Designing an antibody against a Micrococcaceae GAF domain protein

A single phenylalanine stood out on one helical face of the target, a GAF domain-containing protein from Micrococcaceae. It shared that face with a stretch of aliphatic side chains, a tyrosine and a scattering of polar and charged residues. The binder was an antibody Fv, with its heavy chain (HC) and light chain (LC) each numbered sequentially. Every complex described here was modeled, and every outcome was predicted from those models rather than measured.

The target sequence was: MGKAALTPVNQKRTRQHAVAALGASGKFLLTPEQAEAERLKSLRETNLLDSGPEEPFDRIVGATRKFFNVGAASLSLIDGDVQHFKSVVGPLRDETPRQIALCTATVERNTMLIINDTLTDDRFASNPLVVGDPHIRFYAGFPLHGPRGWNIGTLCIIDQKPRSFPPSEQQVLRILAAIAQSYIDIRT

The starting antibody was: VH: EVQLVQSGAEVKKPGESLKISCKGSGYTFTDSLIGWVRQMPGKGLEWMGIIFPDDSFTRYSPSFQGQVTISADKSISTAYLQWSSLKASDTAMYYCARIPVTGNTISPDIWGQGTMVTVSS VL: DIQMTQSPSTLSASVGDRVTITCRASQSVGNLLAWYQQRPGKAPKLLIYKASSLESGVPSRFSGSGSGTEFTLTISSLQPDDFATYYCQHLPTVDFTATFGQGTKVEIK

Predicted structure:
Amino acid sequence: MGKAALTPVNQKRTRQHAVAALGASGKFLLTPEQAEAERLKSLRETNLLDSGPEEPFDRIVGATRKFFNVGAASLSLIDGDVQHFKSVVGPLRDETPRQIALCTATVERNTMLIINDTLTDDRFASNPLVVGDPHIRFYAGFPLHGPRGWNIGTLCIIDQKPRSFPPSEQQVLRILAAIAQSYIDIRT
Amino acid sequence: EVQLVQSGAEVKKPGESLKISCKGSGYTFTDSLIGWVRQMPGKGLEWMGIIFPDDSFTRYSPSFQGQVTISADKSISTAYLQWSSLKASDTAMYYCARIPVTGNTISPDIWGQGTMVTVSS
Amino acid sequence: DIQMTQSPSTLSASVGDRVTITCRASQSVGNLLAWYQQRPGKAPKLLIYKASSLESGVPSRFSGSGSGTEFTLTISSLQPDDFATYYCQHLPTVDFTATFGQGTKVEIK
Repeated sequence: MGKAALTPVNQKRTRQHAVAALGASGKFLLTPEQAEAERLKSLRETNLLDSGPEEPFDRIVGATRKFFNVGAASLSLIDGDVQHFKSVVGPLRDETPRQIALCTATVERNTMLIINDTLTDDRFASNPLVVGDPHIRFYAGFPLHGPRGWNIGTLCIIDQKPRSFPPSEQQVLRILAAIAQSYIDIRT
Repeated sequence: EVQLVQSGAEVKKPGESLKISCKGSGYTFTDSLIGWVRQMPGKGLEWMGIIFPDDSFTRYSPSFQGQVTISADKSISTAYLQWSSLKASDTAMYYCARIPVTGNTISPDIWGQGTMVTVSS
Repeated sequence: DIQMTQSPSTLSASVGDRVTITCRASQSVGNLLAWYQQRPGKAPKLLIYKASSLESGVPSRFSGSGSGTEFTLTISSLQPDDFATYYCQHLPTVDFTATFGQGTKVEIK
């Protein structure tokens, strides 16, 4: 990921905790605590946590894993202290502490996160999910948002082997995320 | 100004080869997909396939797989549609279209003017 | 694969009329639905993307609505330039295929 400054909503918004208070609207109106409260409100308004399995999301996640031929794919939701899976295909636990979930890094951004090899990335090389089960080596995730543009989760792919992720595959993930996002958008 | 400019109309005989072109300008050619669309005389629009010019990643609709070749030369911002052996049933208007993928928005937004291909004995 | 069915196939209308065209998908496409206008002898032109978002430079008399499987294009007051064929299209499927509706021809009454 390249060097970044404050920019419009779609790209290059790289932020510390105070900068995360900008939200999807780009306004400096909220403390980190207020921003997190608004993000959680956005997540709950989608009703994704309480609705159980839903065929459209299962179809997208299944197609995602199949297209990329990776060990796992998921649509994850980052709630308070826990990552939940709205849908998952592959050998992943039902719940993951937010602080160790790789998708947490993705929801803190407005751009795709790509890690070709976790062991070569200082942010993740010591992560419990990398050094221990399930031994994640490759990750790519795209942020998904709820009402008012707050990031609530991700569409992601994970593998136990390092993997390149060329521009064409990045476009595929964006397309799949757009499909997932469209189903989220029509609920609210 | 964003434009896709296609090569001129073609009149061919069955069995001949043909390669038509679509040149993009006014945008970064390698940042978007290019799609090809057929419109047979008096008929609707049919999706043929796509290419990502940056690495030549291609996908064809099932009915066109093996019938045409989609390619690109990114050094001259040009995509191509090619037949090795034309049939009379290939007579149609052919369009190229740009498909930007920005954030999570995807729509063919800019279309070429079309290339009429006529295949007759 | 997803089938897109437009109705009606042809409609006759006068300048000033409110025109409504319906597009039905065989399975949900969320809001990833676009509308195109094709005048005789011309390339298609994007009008509406994401079901209801108006493309830049398109007159505000055009609007789109709907989600899931049922979508509507509305022309609030038909103008002479609006006599054309209109297509809906879902994009994308996971196979990178896109499907157009069969088209709706809007003719002068």

Each mutant was made from the parent, meaning the best design up to that point, and was compared with it.

The first mutant was HC Phe52Gln + Val101Lys + Asn104Val. In CDR-H2, Phe52 lay against target Pro167, Ser168 and Gln171. In CDR-H3, Val101 met target Gln171 and Ile175, while Asn104 grazed target His145. The mutant scored below the parent. It could not be placed reliably on the target, so its contacts were unknown. Making two hydrophobic contact residues polar probably cost packing, although no single mutation could be blamed.

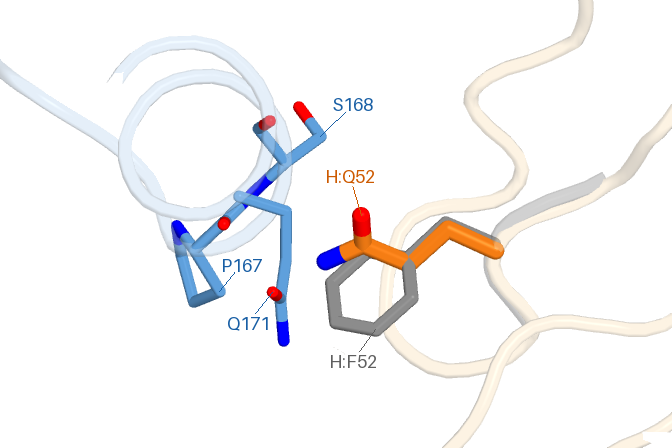
HC Phe52Gln is shown with the old side chain in gray, the new one in orange, and target Pro167, Ser168 and Gln171 in blue. The close-ups each come from a single predicted structure, whose polar contacts are dashed; a bond that most other predictions lack is treated as absent in the text.

Next came HC Asp54Phe + LC Asn31His + LC Leu32Met. HC Asp54 just reached target Pro167. In CDR-L1, Asn31 rested on target Ser182, and Leu32 on target Ile179 and Ser182. This combination ranked lower, and its position on the target was uncertain. Bulkier or longer side chains may have disturbed the fit, but their effects could not be separated.

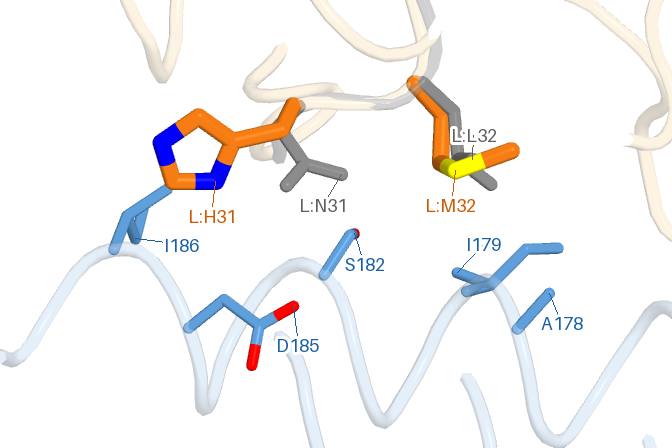
LC Asn31His + Leu32Met appears with target Ala178, Ile179, Ser182, Asp185 and Ile186.

LC Ser28Gly removed the side chain from a CDR-L1 residue that made a backbone hydrogen bond to target Tyr183. The mutant was predicted to bind more weakly, and no dependable model of the complex emerged. Glycine can still form backbone bonds, so the cost may have come from a more flexible loop.

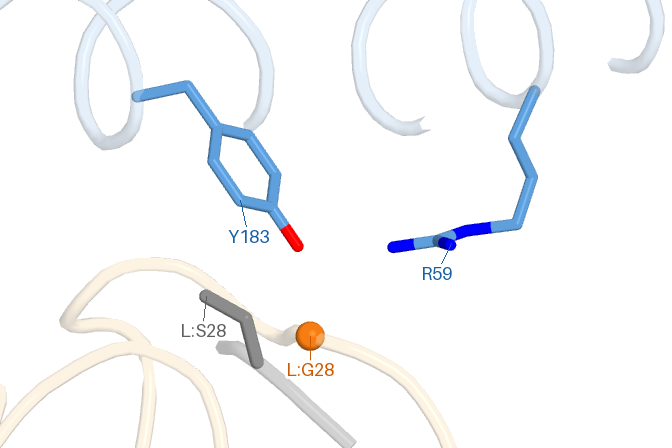
LC Ser28Gly is drawn with target Arg59 and Tyr183.

LC Thr93Trp changed a CDR-L3 residue that only brushed target Ile179. It was inferior by the score, with no clear placement on the target. A light contact need not mean spare room, and the large indole may not have fitted there.

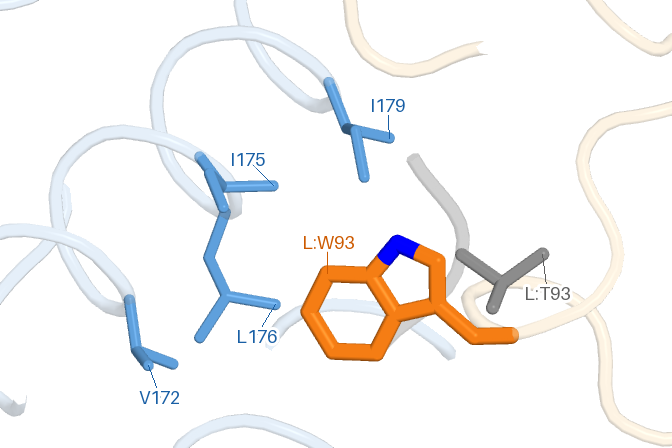
LC Thr93Trp is seen with target Val172, Ile175, Leu176 and Ile179.

HC Phe57Glu put an acid in CDR-H2, where the old ring had lain against target Phe67, Ser168 and Val172. The mutant ranked lower and gave no trustworthy contacts. A short carboxylate side chain was probably a poor partner for the target's phenylalanine, and nearby target Glu169 may have repelled it.

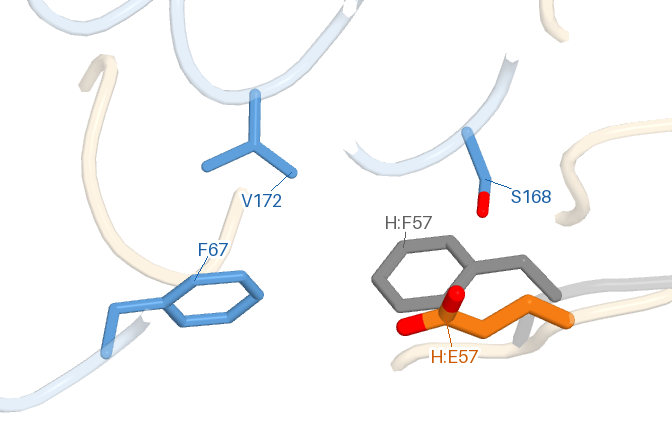
HC Phe57Glu appears with target Phe67, Ser168 and Val172.

Another mutant combined HC Asp31Gln + LC Leu32Asn + LC Phe96Ile. HC Asp31 skimmed target Gln171, LC Leu32 covered target Ile179 and Ser182, and LC Phe96 nestled among target Phe67, Val172 and Ile175. It scored below the parent, and the binding geometry was left unresolved. One hydrophobic contact residue had become polar and another smaller, and either could have contributed.

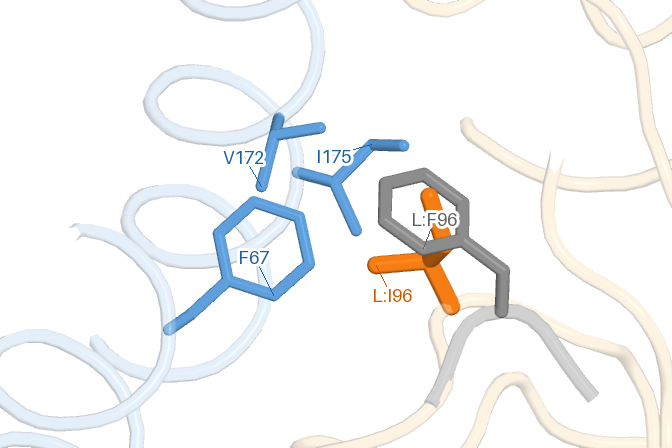
LC Phe96Ile is shown with target Phe67, Val172 and Ile175.

LC Phe96Tyr added just a hydroxyl to that same CDR-L3 ring, the one touching target Phe67, Val172 and Ile175. Binding was predicted to be weaker, and the antibody found no convincing position. Burying a hydroxyl without a hydrogen-bond partner is costly, which offered a plausible explanation in such nonpolar surroundings.

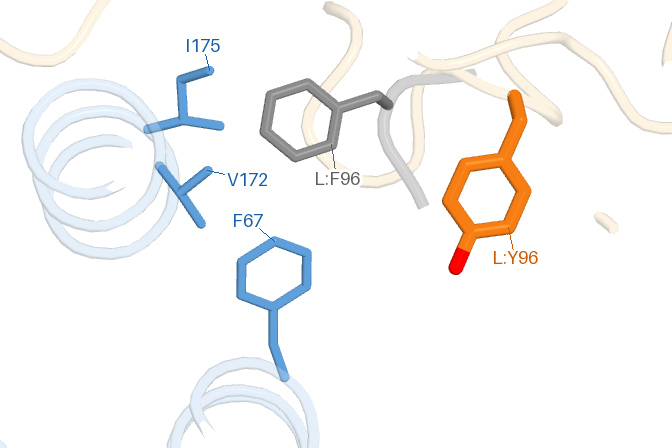
LC Phe96Tyr is drawn with target Phe67, Val172 and Ile175.

LC Ala98Val enlarged a CDR-L3 residue that had no lasting contact with the target. This mutant scored above the parent and took its place. The valine made no lasting contact either, so the interface did not explain the gain. It may have helped support the loop from within the antibody.

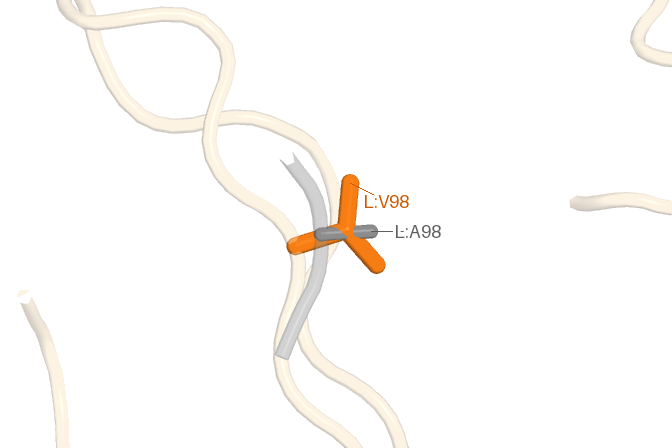
LC Ala98Val is shown with no target residue close enough to draw.

On that parent came HC Leu33Phe + HC Asp55His + LC Ser28Tyr. HC Leu33 lightly touched target Ile175, HC Asp55 hydrogen-bonded to target Ser168, and LC Ser28 had its backbone bond to target Tyr183. The mutant ranked far lower and could not be positioned with confidence. Rings at both hydrogen-bonding positions may have disrupted those bonds, though crowding at HC position 33 was also possible.

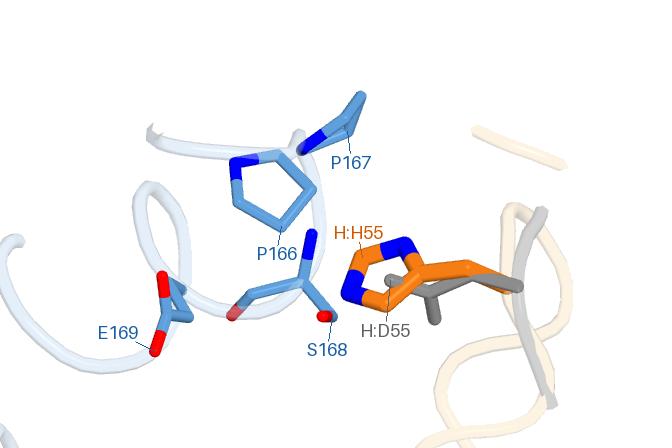
HC Asp55His appears with target Pro166, Pro167, Ser168 and Glu169.

The next mutant was LC Gly30Met + Asn31Thr + Pro92Tyr. Gly30 made glancing contact with target Ser182, Tyr183 and Ile186, Asn31 leaned on target Ser182, and Pro92 grazed target Ile175 and Ile179. It was far inferior by the score, and its contacts could not be read reliably. Replacing a glycine and a proline with large residues might have reshaped the loops or crowded the target helix, but the cause was not isolated.

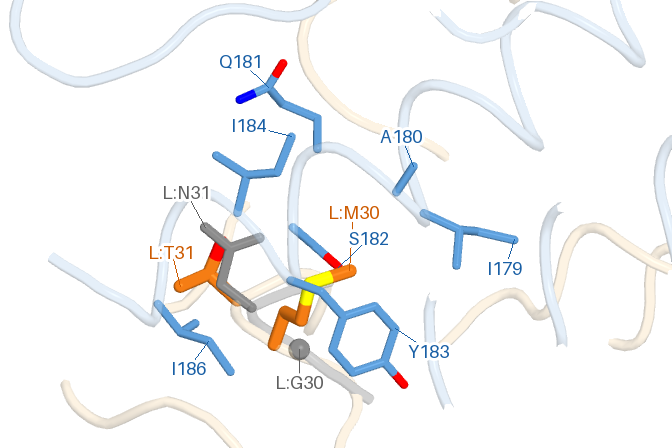
LC Gly30Met + Asn31Thr is seen with target residues including Ile179, Ser182, Tyr183 and Ile186.

HC Phe57Arg placed a positive charge where the ring had touched target Phe67, Ser168 and Val172. The mutant was predicted to bind far more tightly and became the parent. Of those partners, the arginine kept only Phe67. Elsewhere, HC Thr30 gained a backbone hydrogen bond to target Gln171, and HC Phe52 left target Pro167 while picking up target Val172 and Ile175.

Arginine can lay its long chain or flat cationic tip against an aromatic ring, and its charge would complement target Glu169. That reading fitted the opposite result with glutamate at this position, although the rearranged contacts nearby may also have contributed.

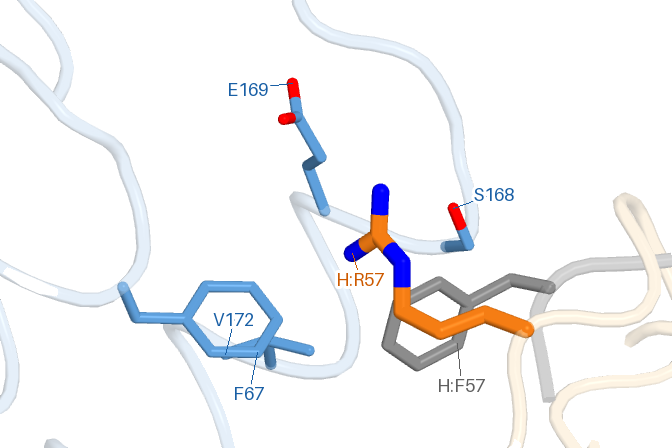
HC Phe57Arg is shown with target Phe67, Ser168, Glu169 and Val172.

Then came HC Thr102Asn + HC Gly103Asp + LC Thr93Ser. Neither CDR-H3 residue touched the target consistently, and LC Thr93 brushed target Ile179. The mutant ranked higher, and all three mutations were carried forward. HC Asn102 now just reached target Arg174, HC Asp103 had no regular partner, and LC Ser93 still brushed target Ile179. Meanwhile, HC Leu33 settled against target Ile175. A small adjustment of the loops may have improved packing, but no one mutation could take the credit.

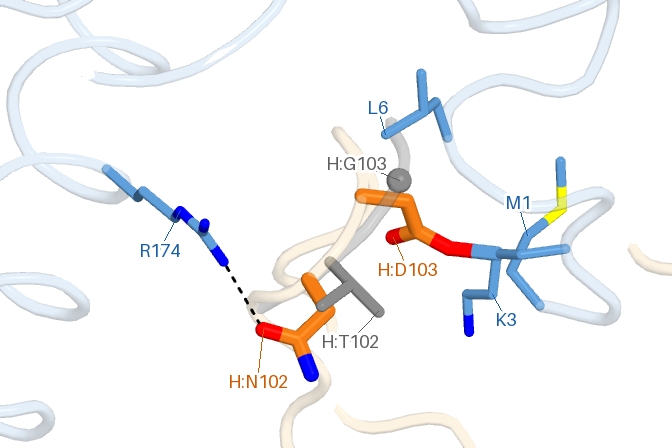
HC Thr102Asn + Gly103Asp is drawn with target Met1, Lys3, Leu6 and Arg174.

HC Pro100Val altered another CDR-H3 residue without a persistent target contact. It scored far below the parent. The valine also lacked a partner, yet HC Phe52 lost target Gln171 and LC Asn31 lost target Ile186, while HC Leu33 gained target Gln171. Proline restricts the backbone, so it may have held the loop in a shape that seated both chains.

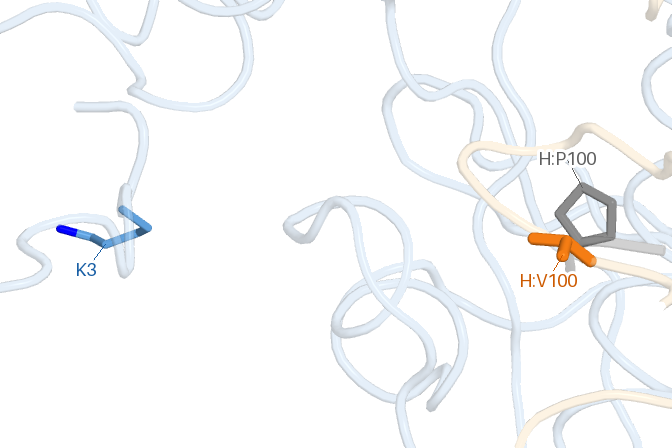
HC Pro100Val appears with target Lys3.

HC Asp54Val replaced an acid that by then rested against target Pro167. The mutant ranked about level with the parent and was not kept. The valine touched target Pro167 and Ser168, HC Asp55 gained a hydrogen bond to that serine's backbone, and HC Arg57 also met the serine. However, HC Leu33 lost target Ile175, so gains and losses may have canceled.

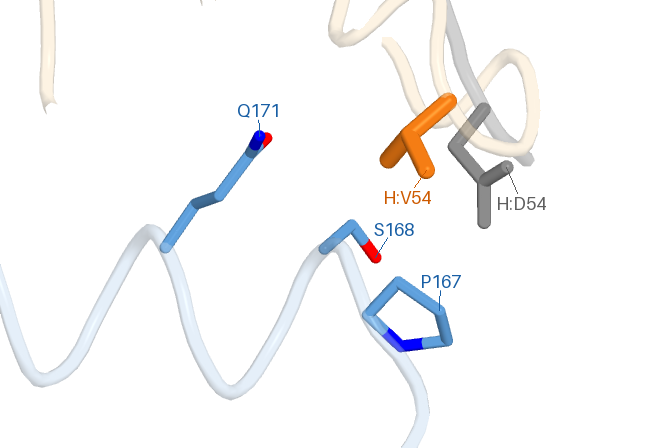
HC Asp54Val is seen with target Pro167, Ser168 and Gln171.

LC Pro92Leu changed a CDR-L3 proline that now lay against target Ile175. Predicted binding was essentially unchanged, and the parent stayed. Leucine touched the same isoleucine, suggesting that either nonpolar side chain could do this job.

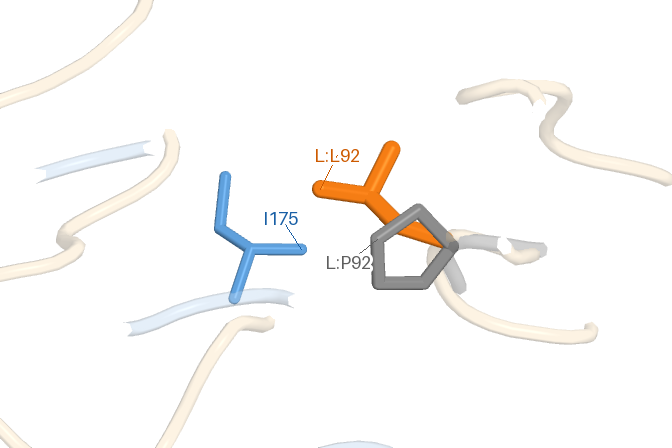
LC Pro92Leu is shown with target Ile175.

HC Asp109Met removed a charge near the base of CDR-H3, where the aspartate had no sustained contact with the target. The mutant ranked far lower. Methionine had no such contact either. HC Phe52 lost target Gln171, while HC Asn104 gained target Phe142 and LC Phe96 gained target Leu176. These shifts did not readily explain so large a drop, and the aspartate may instead have helped organize the loop.

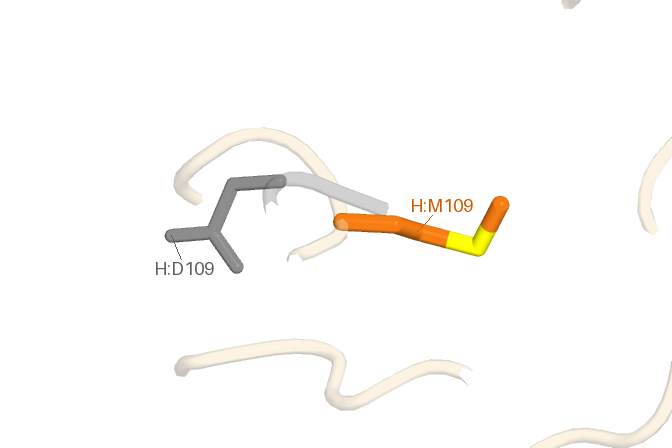
HC Asp109Met appears with no target residue near enough to draw.

The best design overall carried HC Phe57Arg + Thr102Asn + Gly103Asp and LC Thr93Ser + Ala98Val. It scored far above the starting antibody, and its confidently modeled interface included a salt bridge between HC Arg57 and target Glu169.

Its sequence was: VH: EVQLVQSGAEVKKPGESLKISCKGSGYTFTDSLIGWVRQMPGKGLEWMGIIFPDDSRTRYSPSFQGQVTISADKSISTAYLQWSSLKASDTAMYYCARIPVNDNTISPDIWGQGTMVTVSS VL: DIQMTQSPSTLSASVGDRVTITCRASQSVGNLLAWYQQRPGKAPKLLIYKASSLESGVPSRFSGSGSGTEFTLTISSLQPDDFATYYCQHLPSVDFTVTFGQGTKVEIK

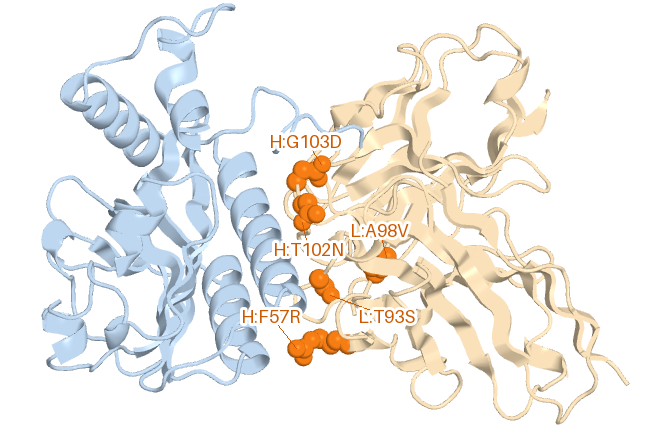
The whole final complex shows the target in pale blue and the antibody in pale orange, with side chains that differ from the start as orange spheres.

So what did this target want? The predictions favored a hydrophobic center, with HC Leu33, Phe52 and Val101 and LC Leu32, Val94 and Phe96 together covering target Phe67, Val172, Ile175, Leu176 and Ile179. They preferred phenylalanine to tyrosine at LC 96 and accepted proline or leucine at LC 92. The clearest gain came from arginine at HC 57, which could serve both target Phe67 and Glu169. Around this center, the favored design held hydrogen bonds from HC Asp55 to target Ser168, from the HC Thr30 backbone to target Gln171, and from the LC Ser28 backbone to target Tyr183.

Behind the contacts, the predictions favored valine at LC 98 and keeping HC Pro100 and Asp109, while HC Asn102, HC Asp103 and LC Ser93 were supported only as a set. They disfavored glutamate at HC 57, glycine at LC 28, tryptophan at LC 93, and combinations that made hydrophobic contact residues polar or put several bulky side chains into the loops at once.